# Reshaping a nanobody against the methyltransferase RsmD

The target was the 16S rRNA (guanine(966)-N(2))-methyltransferase RsmD from Eubacteriales.

Target sequence: MLRVIGGTARGVPLKSPDPKNTRPTMDRTKESLFNILMPYISDARVLDLFSGSGSLGIESLSRGAKEAVFVDNSKHCRNIIIENLKKTKLEDHSTVIVLDVFKAIKLLSKRNAKFDIIFMDPPYNMNFVAKTIQNIVEFDIIAEEGIIACEHHVNEQPPDSVGCLRKVRTKDYGETIYSFYVRQS

Starting binder, a 125-residue nanobody: EVQLQASGGGFVQPGGSLRLSCAASGYTLSTYGMGWFRQAPGKEREFVSAISSGGGRRTYYADSVKGRFTISRDNSKNTVYLQMNSLRAEDTATYYCAPAKYSFLFPEAESYAYWGQGTQVTVSS

Predicted complex (target, then binder):
Amino acid sequence: MLRVIGGTARGVPLKSPDPKNTRPTMDRTKESLFNILMPYISDARVLDLFSGSGSLGIESLSRGAKEAVFVDNSKHCRNIIIENLKKTKLEDHSTVIVLDVFKAIKLLSKRNAKFDIIFMDPPYNMNFVAKTIQNIVEFDIIAEEGIIACEHHVNEQPPDSVGCLRKVRTKDYGETIYSFYVRQS
Amino acid sequence: EVQLQASGGGFVQPGGSLRLSCAASGYTLSTYGMGWFRQAPGKEREFVSAISSGGGRRTYYADSVKGRFTISRDNSKNTVYLQMNSLRAEDTATYYCAPAKYSFLFPEAESYAYWGQGTQVTVSS
């Protein structure tokens, strides 16, 4: 059962669009990921791309993020994200956008949005990792001290760099890997 | 050549205070985030605190030092400080300062470079 691990909504169960996901692995992954991000969560502006259940954006809000924007092109996922936001009482700090991620990035850029933390879990087989990061850079929606946390399968090889961003960390959670992209000083 | 100098260590009794300084010559620190780390004998370097570039709008502290230590910077003196209050025996270590490699301030030593000589802090009665 997917749930919030820390913060004000700790322990609240979250609905998932894929009931086959393993629960214990998700808990350990979220805890490890948020230990890395913890210094920057408070008052952060968070973007949750390919959001699915909204788990990472909701976890961020529970731990004190200022706001989170959730993007998924599926109405089914939107309904799940909204249900989870109500259960956690975090909807007042949230925006949910049902739109193709690339169109959403362009829209957010036109609104002059900048994000401190960007989560992304693009589909495995589409070379979307590089394309998504390229769009984030091109449309300038990452804050100066921002970070991209990119979830991908162990069989994927995300690029070492995309524009001004460099892959600086990889955390291996078994079949799921997170790669982290930041600007070099 | 980068020359980073940590200073201000010494012997202090529990409950006492020290202020550490991290200064550089030939190197403008204001363009970098800066971190303080410490290392006790037989242990790995441990994150203590970090401060963002420029005016230092963001500061970050390890849980073990929150409320007791304060990081700051004075860019006119090209110097970063660590004010250490309410010192405890477990704070005994060699303290190091280093600039961050990335705009995001990771709490891991691998994200910092140009380690200079440390300064010894010893807290004992």
């Amino acid at each position: 059962m997917l749930r919030v691990i820390g913060g004000t909504a700790r322990g609240v169960p979250l609905k998932s669009p894929d009931p086959k996901n393993t629960r214990p692995t998700m808990d350990r992954t979220k805890e490890s990921l948020f230990n890395i991000l913890m210094p920057y969560i408070s008052d952060a502006r968070v973007l949750d791309l390919f959001s699915g259940s909204g788990s990472l954006g909701i976890e961020s809000l529970s731990r004190g993020a200022k706001e989170a924007v959730f993007v998924d092109n599926s109405k089914h996922c939107r309904n799940i994200i909204i249900e989870n936001l109500k259960k956690t009482k975090l909807e007042d700090h949230s925006t949910v956008i049902v739109l193709d991620v690339f169109k959403a990035i362009k829209l957010l850029s036109k609104r002059n949005a900048k994000f401190d933390i960007i989560f992304m879990d693009p589909p495995y087989n589409m070379n979307f990792v590089a394309k998504t990061i390229q769009n984030i850079v091109e449309f300038d929606i990452i804050a100066e001290e921002g970070i991209i946390a990119c979830e991908h399968h162990v069989n994927e090889q995300p690029p070492d760099s995309v524009g001004c961003l460099r892959k600086v960390r990889t955390k291996d959670y078994g079949e799921t890997i997170y790669s982290f992209y930041v600007r070099q000083s | 050549e980068v020359q980073l100098q940590a200073s201000g260590g010494g012997f202090v009794q529990p409950g006492g205070s020290l202020r550490l300084s991290c200064a550089a010559s030939g190197y403008t620190l204001s363009t970098y985030g800066m971190g303080w780390f410490r290392q006790a004998p037989g242990k790995e370097r441990e994150f203590v605190s970090a401060i963002s570039s420029g005016g230092g709008r963001r500061t970050y502290y390890a849980d073990s030092v929150k409320g007791r230590f304060t990081i700051s910077r004075d860019n006119s003196k090209n110097t970063v400080y660590l004010q250490m209050n309410s010192l405890r025996a477990e704070d005994t270590a060699t303290y190091y300062c280093a600039p961050a490699k990335y705009s995001f301030l990771f709490p891991e030593a691998e994200s910092y470079a140009y380690w200079g000589q440390g300064t010894q802090v010893t807290v004992s009665s």

The site on the target combined helix residues Pro39 and Tyr40, strand residues Ile147, Arg166, Val168, Arg169, Val182 and Arg183, and loop residues Ser42, Glu144, Glu145, Gln184 and the C-terminal Ser185. The starting nanobody could not be placed on the target with confidence.

All structures and binding outcomes here were computed by a structure prediction model, not measured. Numbering is sequential along each chain rather than by an antibody scheme, and CDR1, CDR2 and CDR3 are the nanobody's variable loops.

## Trial 1: Ser53→Ala/Phe104→His/Leu105→Gly/Glu108→Val

Ser53→Ala in CDR2, together with Phe104→His/Leu105→Gly/Glu108→Val in CDR3, underperformed the starting design in silico. Neither design had a reliable placement, so contacts could not explain the loss. Chemically, the replacements stripped large hydrophobic side chains from the middle of CDR3 and removed a nearby negative charge.

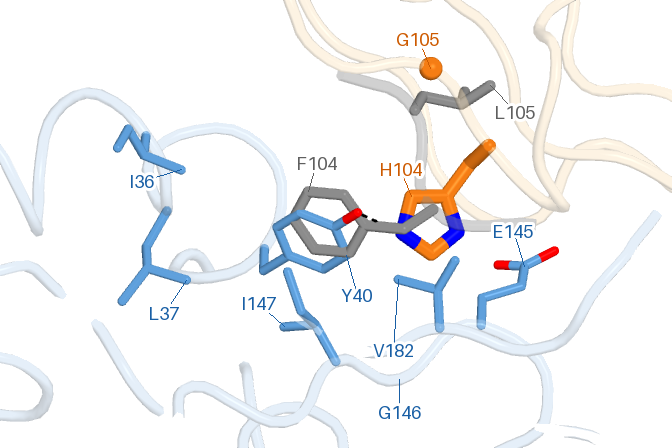
Binder Phe104→His/Leu105→Gly near target Tyr40, Glu145, Ile147 and Val182, with old side chains gray, new ones orange and target residues blue. These views use one predicted model apiece and draw its polar contacts as dashes; the description keeps to bonds found in a majority of the models.

## Trial 2: Tyr32→Leu/Phe104→Gly/Ser111→Arg

With Tyr32→Leu in CDR1 and Phe104→Gly/Ser111→Arg in CDR3, the nanobody underperformed the start in silico. It gave up two aromatic rings and gained a positive charge. Its position on the target remained uncertain, and no single replacement could be blamed.

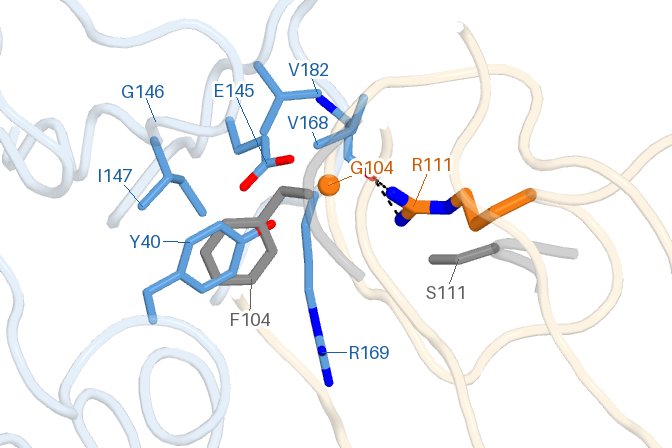
Binder Phe104→Gly/Ser111→Arg with target Tyr40, Ile147, Val168, Arg169 and Val182.

## Trial 3: Lys101→Ser/Tyr102→Leu/Glu108→Gln

The CDR3 replacements Lys101→Ser/Tyr102→Leu/Glu108→Gln underperformed in silico, leaving the start as the best design so far. They neutralized two opposite charges and exchanged a ring for a branched aliphatic side chain. Without a trustworthy model of the complex, the cause stayed open.

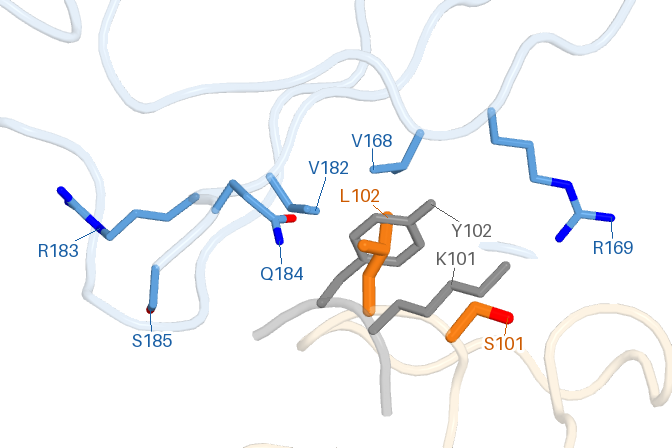
Binder Lys101→Ser/Tyr102→Leu beside target Val168, Arg169 and Val182 through Ser185.

## Trial 4: Ser52→Leu/Tyr102→Phe/Glu110→Gly/Ser111→Thr

A variant combining Ser52→Leu in CDR2 with Tyr102→Phe/Glu110→Gly/Ser111→Thr in CDR3 underperformed the start in silico and was dropped. Making the loops less polar in this way produced no settled binding arrangement, and thus no contacts to interpret.

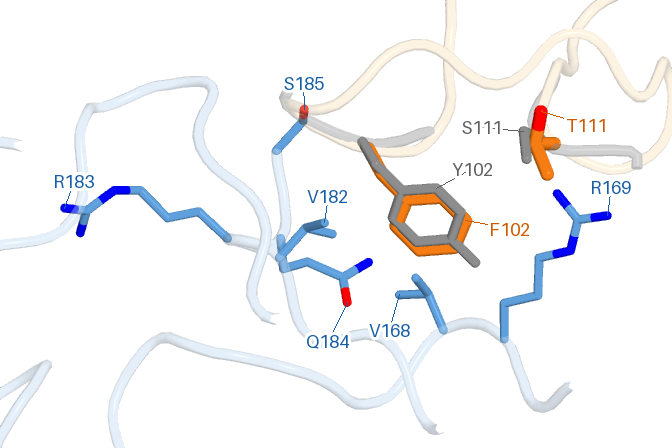
Binder Tyr102→Phe/Ser111→Thr with target Val168, Arg169 and Val182 through Ser185.

## Trial 5: Leu105→Pro

On its own, Leu105→Pro in CDR3 performed about level with the start in silico. The model now showed defined contacts, however: binder Pro105 rested against target Tyr40 and hydrogen-bonded to it through the backbone. Proline restricts backbone rotation, so it may have helped the loop settle into one shape. That brought no clear gain, and the start remained the best design so far.

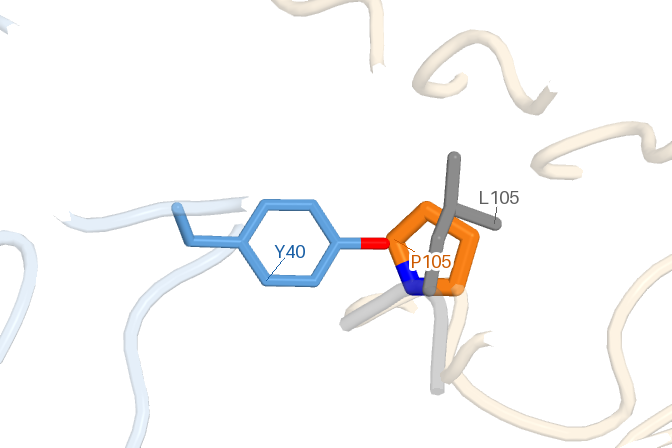
Binder Leu105→Pro next to target Tyr40.

## Trial 6: Phe104→Val/Leu105→Pro/Phe106→Leu

Three adjacent CDR3 replacements, Phe104→Val/Leu105→Pro/Phe106→Leu, outperformed the start in silico. Where there had been no dependable interface, binder Val104 now nestled among target Tyr40, Glu145, Ile147 and Val182. Binder Pro105 made its backbone hydrogen bond to target Tyr40, and binder Leu106 lay against target Val168.

Since the proline alone had made little difference, the gain appeared to need one or both of its new neighbors, perhaps acting with it. Smaller aliphatic side chains plausibly fitted this largely hydrophobic patch better than phenylalanine rings. All three replacements were carried forward.

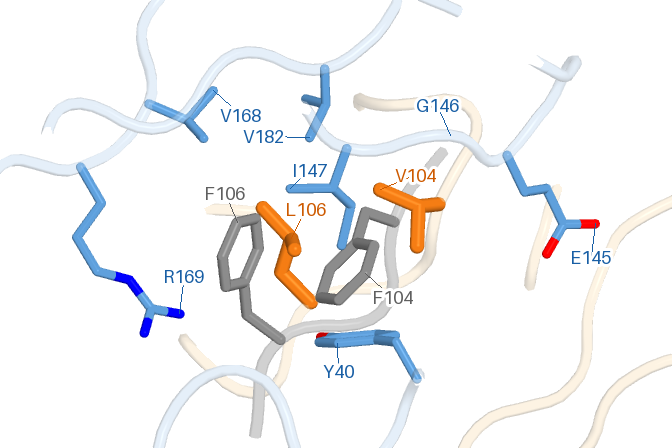
Binder Phe104→Val/Phe106→Leu among target Tyr40, Glu145, Ile147, Val168 and Val182.

## Trial 7: Tyr102→Asp

Tyr102→Asp in CDR3 underperformed the best design so far by a wide margin in silico. The tyrosine had lain across target Arg166, Val168, Val182 and Gln184, with a backbone hydrogen bond to Ser185. With aspartate, the nanobody could no longer be placed reliably.

A broad ring can cover valines and the hydrocarbon stem of an arginine, whereas a short carboxylate covers little and is costly to remove from water. That probably outweighed any attraction to target Arg166.

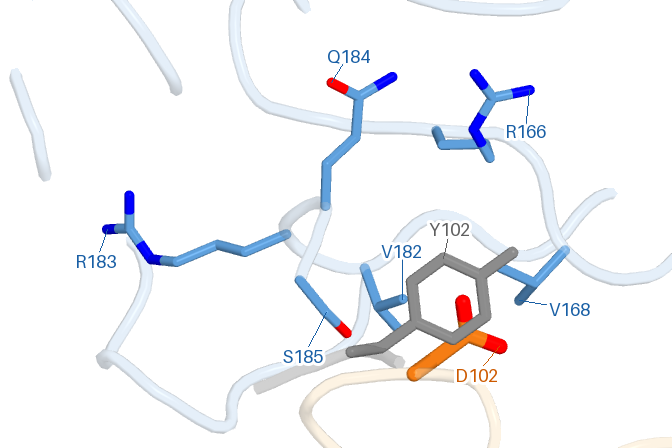
Binder Tyr102→Asp with target Arg166, Val168, Val182, Gln184 and Ser185.

## Trial 8: Ser103→Ala

The CDR3 replacement Ser103→Ala outperformed the best design so far in silico. Serine had hydrogen-bonded to target Glu144, and alanine simply leaned against that residue. The main-chain hydrogen bond with target Arg183 persisted, as did the backbone bond to target Ser185.

Giving up a hydrogen bond can cost little when water serves both partners equally well. One reading was that alanine was easier to bury while staying small enough to preserve the backbone pairing. Ala103 was kept.

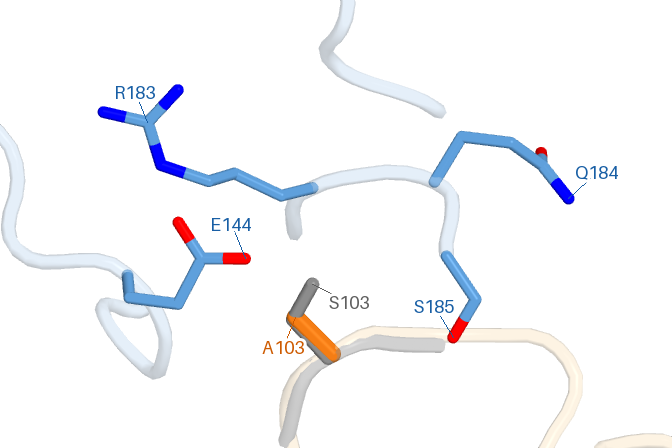
Binder Ser103→Ala beside target Glu144, Arg183, Gln184 and Ser185.

## Trial 9: Val104→Leu

Lengthening a CDR3 side chain with Val104→Leu gave a design that underperformed in silico. Leucine touched the same target residues as valine, namely Tyr40, Glu145, Ile147 and Val182, so the contacts alone did not explain the difference. The space may have suited valine's compact, beta-branched shape better. Val104 stayed.

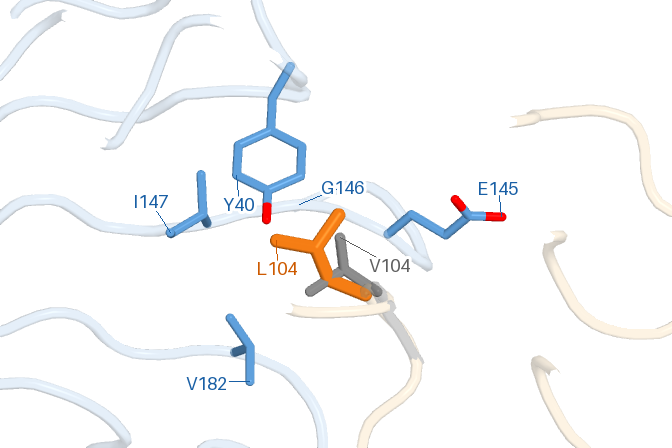
Binder Val104→Leu among target Tyr40, Glu145, Ile147 and Val182.

## Trial 10: Ser52→His/Lys101→Tyr/Ala103→Tyr/Val104→Met

Ser52→His in CDR2, joined by Lys101→Tyr/Ala103→Tyr/Val104→Met in CDR3, underperformed heavily in silico. Beforehand, binder Ser52 had hydrogen-bonded to target Glu145, and the backbone of binder Lys101 to target Gln184 and Ser185. Binder Ala103 had paired with the main chain of target Arg183, while binder Val104 occupied the hydrophobic patch.

The variant had no dependable placement. Larger side chains at 52, 103 and 104 could have crowded the interface, although their effects could not be separated from each other or from the change at 101.

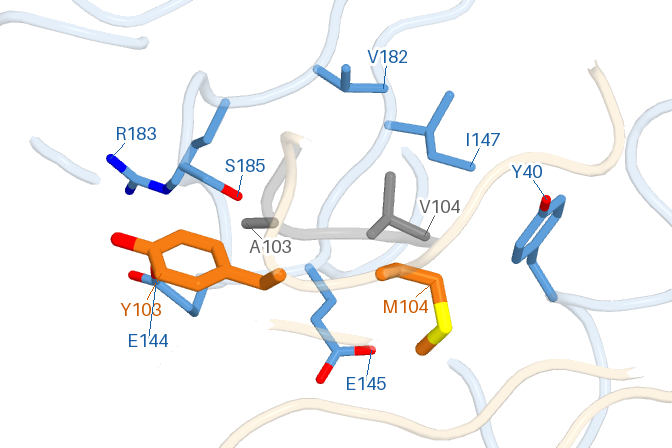
Binder Ala103→Tyr/Val104→Met, laid onto the earlier design's pose, with target Tyr40, Glu144, Glu145, Ile147 and Arg183.

## Trial 11: Arg58→Glu/Tyr102→Ser/Pro105→Gly/Pro107→Lys

Carrying Arg58→Glu in CDR2 and Tyr102→Ser/Pro105→Gly/Pro107→Lys in CDR3, this design greatly underperformed in silico. Binder Arg58 had formed a salt bridge with target Asp116, and binder Tyr102 had covered the surface around target Val168 and Val182. Of the binder's prolines, Pro105 had hydrogen-bonded to target Tyr40 and Pro107 had only grazed it.

Afterward the model found no convincing arrangement. Charge reversal, loss of the ring and a more flexible loop were all plausible contributors.

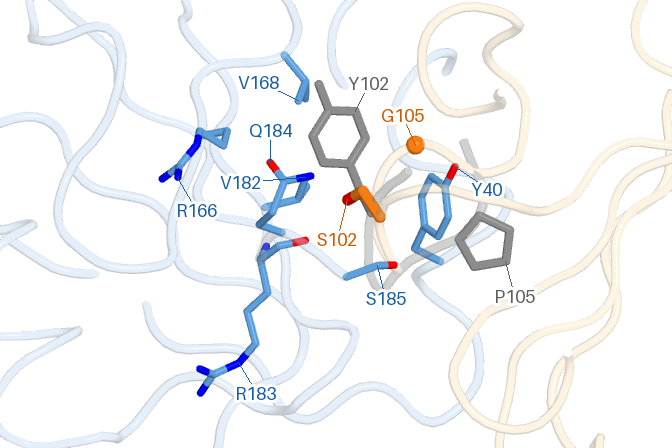
Binder Tyr102→Ser/Pro105→Gly, superimposed on the earlier design's pose, with target Tyr40, Arg166, Val168 and Val182.

## Trial 12: Ser52→Arg

In silico, the single CDR2 replacement Ser52→Arg markedly underperformed the best design so far. Serine's hydrogen bond to target Glu145 gave way to a salt bridge and side-chain packing with the same residue.

Those contacts looked favorable and did not account for so large a drop. Arginine may have been too bulky here, a reading consistent with the mixed variants that carried leucine or histidine at 52. Serine was retained.

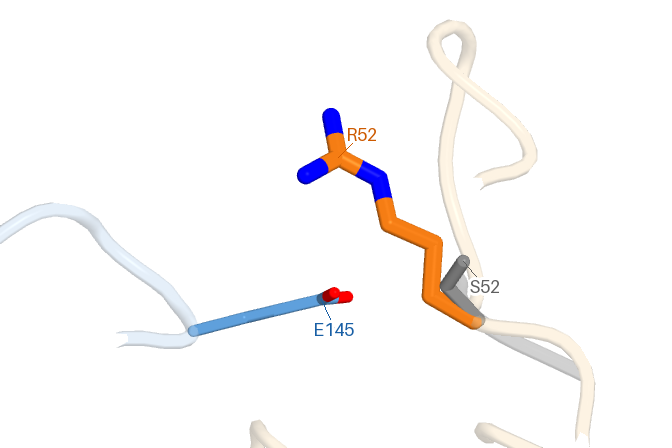
Binder Ser52→Arg next to target Glu145.

## Trial 13: Ser53→Lys/Arg58→Phe/Tyr102→Glu/Ala103→Lys

Combining Ser53→Lys/Arg58→Phe in CDR2 with Tyr102→Glu/Ala103→Lys in CDR3 made the nanobody underperform severely in silico. Binder Ser53 had merely brushed target Glu145, but binder Arg58 had paired with target Asp116. Binder Tyr102 and Ala103 had sat against the target's Val182 and Arg183 strand.

The variant's position became uncertain. Glutamate at 102 echoed the aspartate of trial 7, making it a reasonable suspect, though the other replacements could also have contributed.

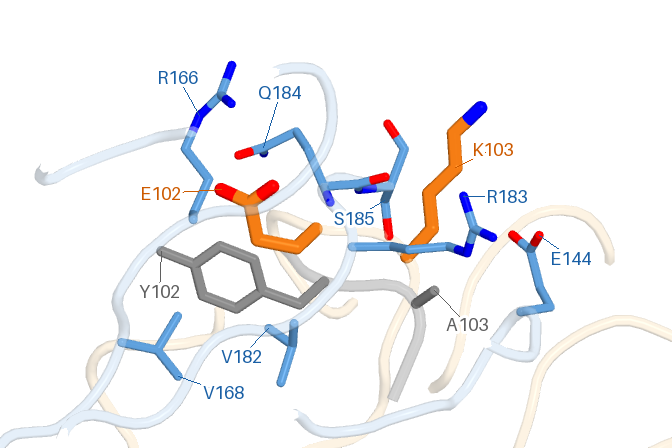
Binder Tyr102→Glu/Ala103→Lys, laid onto the earlier design's pose, with target Glu144, Arg166, Val168, Val182 and Arg183.

## Trial 14: Gly33→Pro/Gly55→Asp/Ala100→Ser/Ala109→Glu

Spread over all three loops, Gly33→Pro/Gly55→Asp/Ala100→Ser/Ala109→Glu outperformed the best design so far in silico. In CDR1, Pro33 lightly touched target Ser185, where glycine had made no lasting contact. In CDR3, Ser100 skimmed that same residue, as alanine had. Binder positions 55 in CDR2 and 109 in CDR3 had no consistent target contact before or after.

Elsewhere, binder Ser52 lost its hydrogen bond to target Glu145, and binder Lys101 and Tyr102 lost their contacts with target Gln184. The contacts therefore did not explain the gain. Replacing two glycines might have stiffened the loops, but no replacement was tested alone. All four were carried forward.

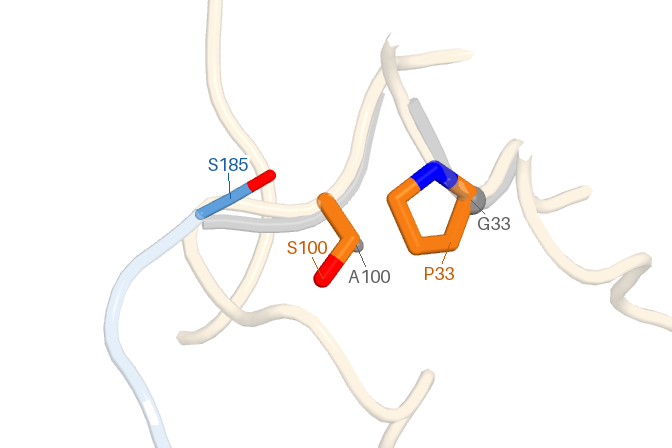
Binder Gly33→Pro/Ala100→Ser near target Ser185.

## Trial 15: Leu29→Ile

Leu29→Ile in CDR1 roughly matched the best design so far in silico. Neither side chain engaged the target steadily, and the two are alike in size and hydrophobicity, which probably explained the indifference. Leucine stayed.

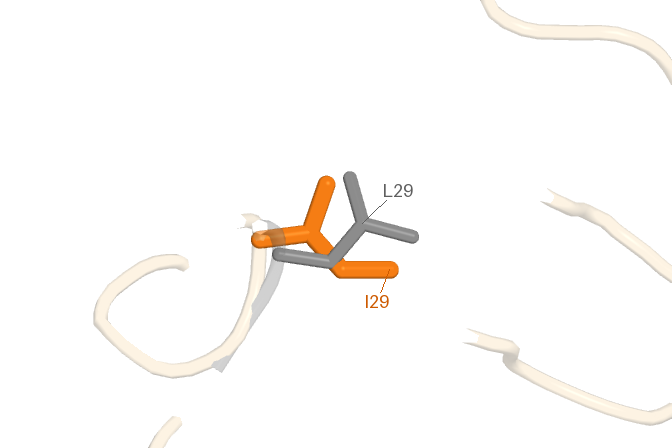
Binder Leu29→Ile, with no target residue close enough to be drawn.

## Trial 16: Tyr32→Thr/Ser100→Asn/Tyr102→Glu

With Tyr32→Thr in CDR1 and Ser100→Asn/Tyr102→Glu in CDR3, the design underperformed sharply in silico. Binder Tyr32 had rested on target Ser185, which binder Ser100 only just reached, and binder Tyr102 had covered target Arg166, Val168 and Val182. No reliable placement survived. An acid at 102 again accompanied a large loss, though the changes at 32 and 100 may have added to it.

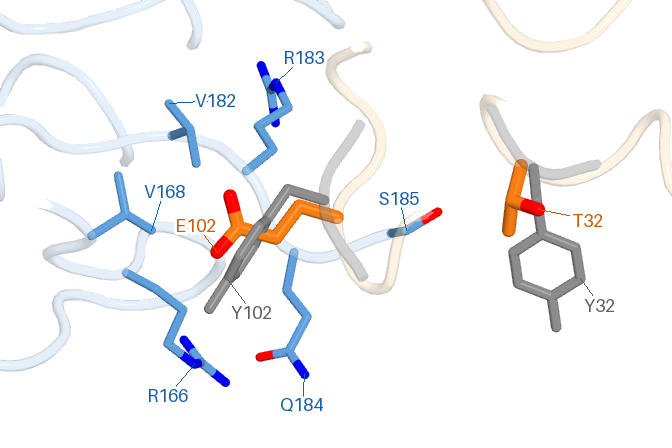
Binder Tyr32→Thr/Tyr102→Glu, superimposed on the earlier design's pose, with target Arg166, Val168, Val182 and Ser185.

## The resulting design

The best design overall came from trial 14 and carried Gly33→Pro/Gly55→Asp/Ala100→Ser/Ser103→Ala/Phe104→Val/Leu105→Pro/Phe106→Leu/Ala109→Glu. It far outperformed the start in silico, and its interface was predicted with moderate confidence.

Final sequence: EVQLQASGGGFVQPGGSLRLSCAASGYTLSTYPMGWFRQAPGKEREFVSAISSGDGRRTYYADSVKGRFTISRDNSKNTVYLQMNSLRAEDTATYYCAPSKYAVPLPEEESYAYWGQGTQVTVSS

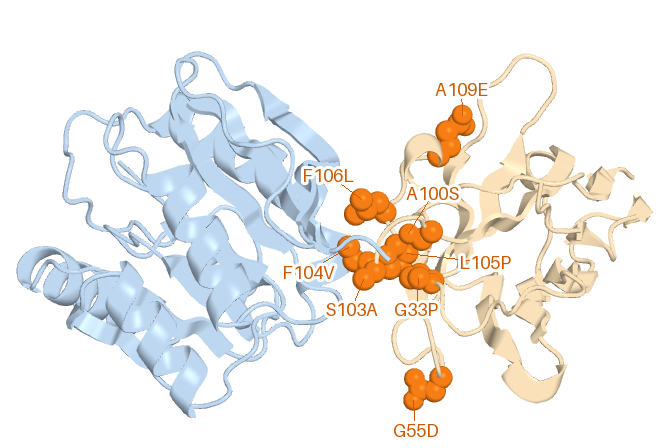
The whole final complex, with the target pale blue, the binder pale orange and side chains that differ from the start as orange spheres.

## What this target wants from a binder

The predictions favored an interface carried by binder residues 101 to 106 of CDR3. They preferred tyrosine at 102, over target Arg166, Val168 and Val182, and a small alanine at 103, against target Glu144. At 104 they favored a compact valine among target Tyr40, Glu145, Ile147 and Val182. Proline at 105, by target Tyr40, and leucine at 106, on target Val168, were favored as a set with that valine. The backbones of binder Lys101 and Ala103 paired with those of target Ser185 and Arg183, respectively.

Around this core, binder Tyr32 met target Ser185, and binder Glu108 formed a salt bridge with target Arg169. The binder's framework Tyr60 lay against target Pro39 and Tyr40 and hydrogen-bonded to Glu145. None of these supporting positions was tested alone.

For predicted binding, the clearest things to avoid were an acid at binder position 102, arginine at 52 and, less severely, leucine at 104. Bulky residues at 103 and glycine at 105 looked unfavorable too, but only in combinations. Overall, the predictions favored a closely fitting CDR3, with one aromatic ring followed by modest nonpolar side chains and a backbone able to pair with the target's C-terminal stretch.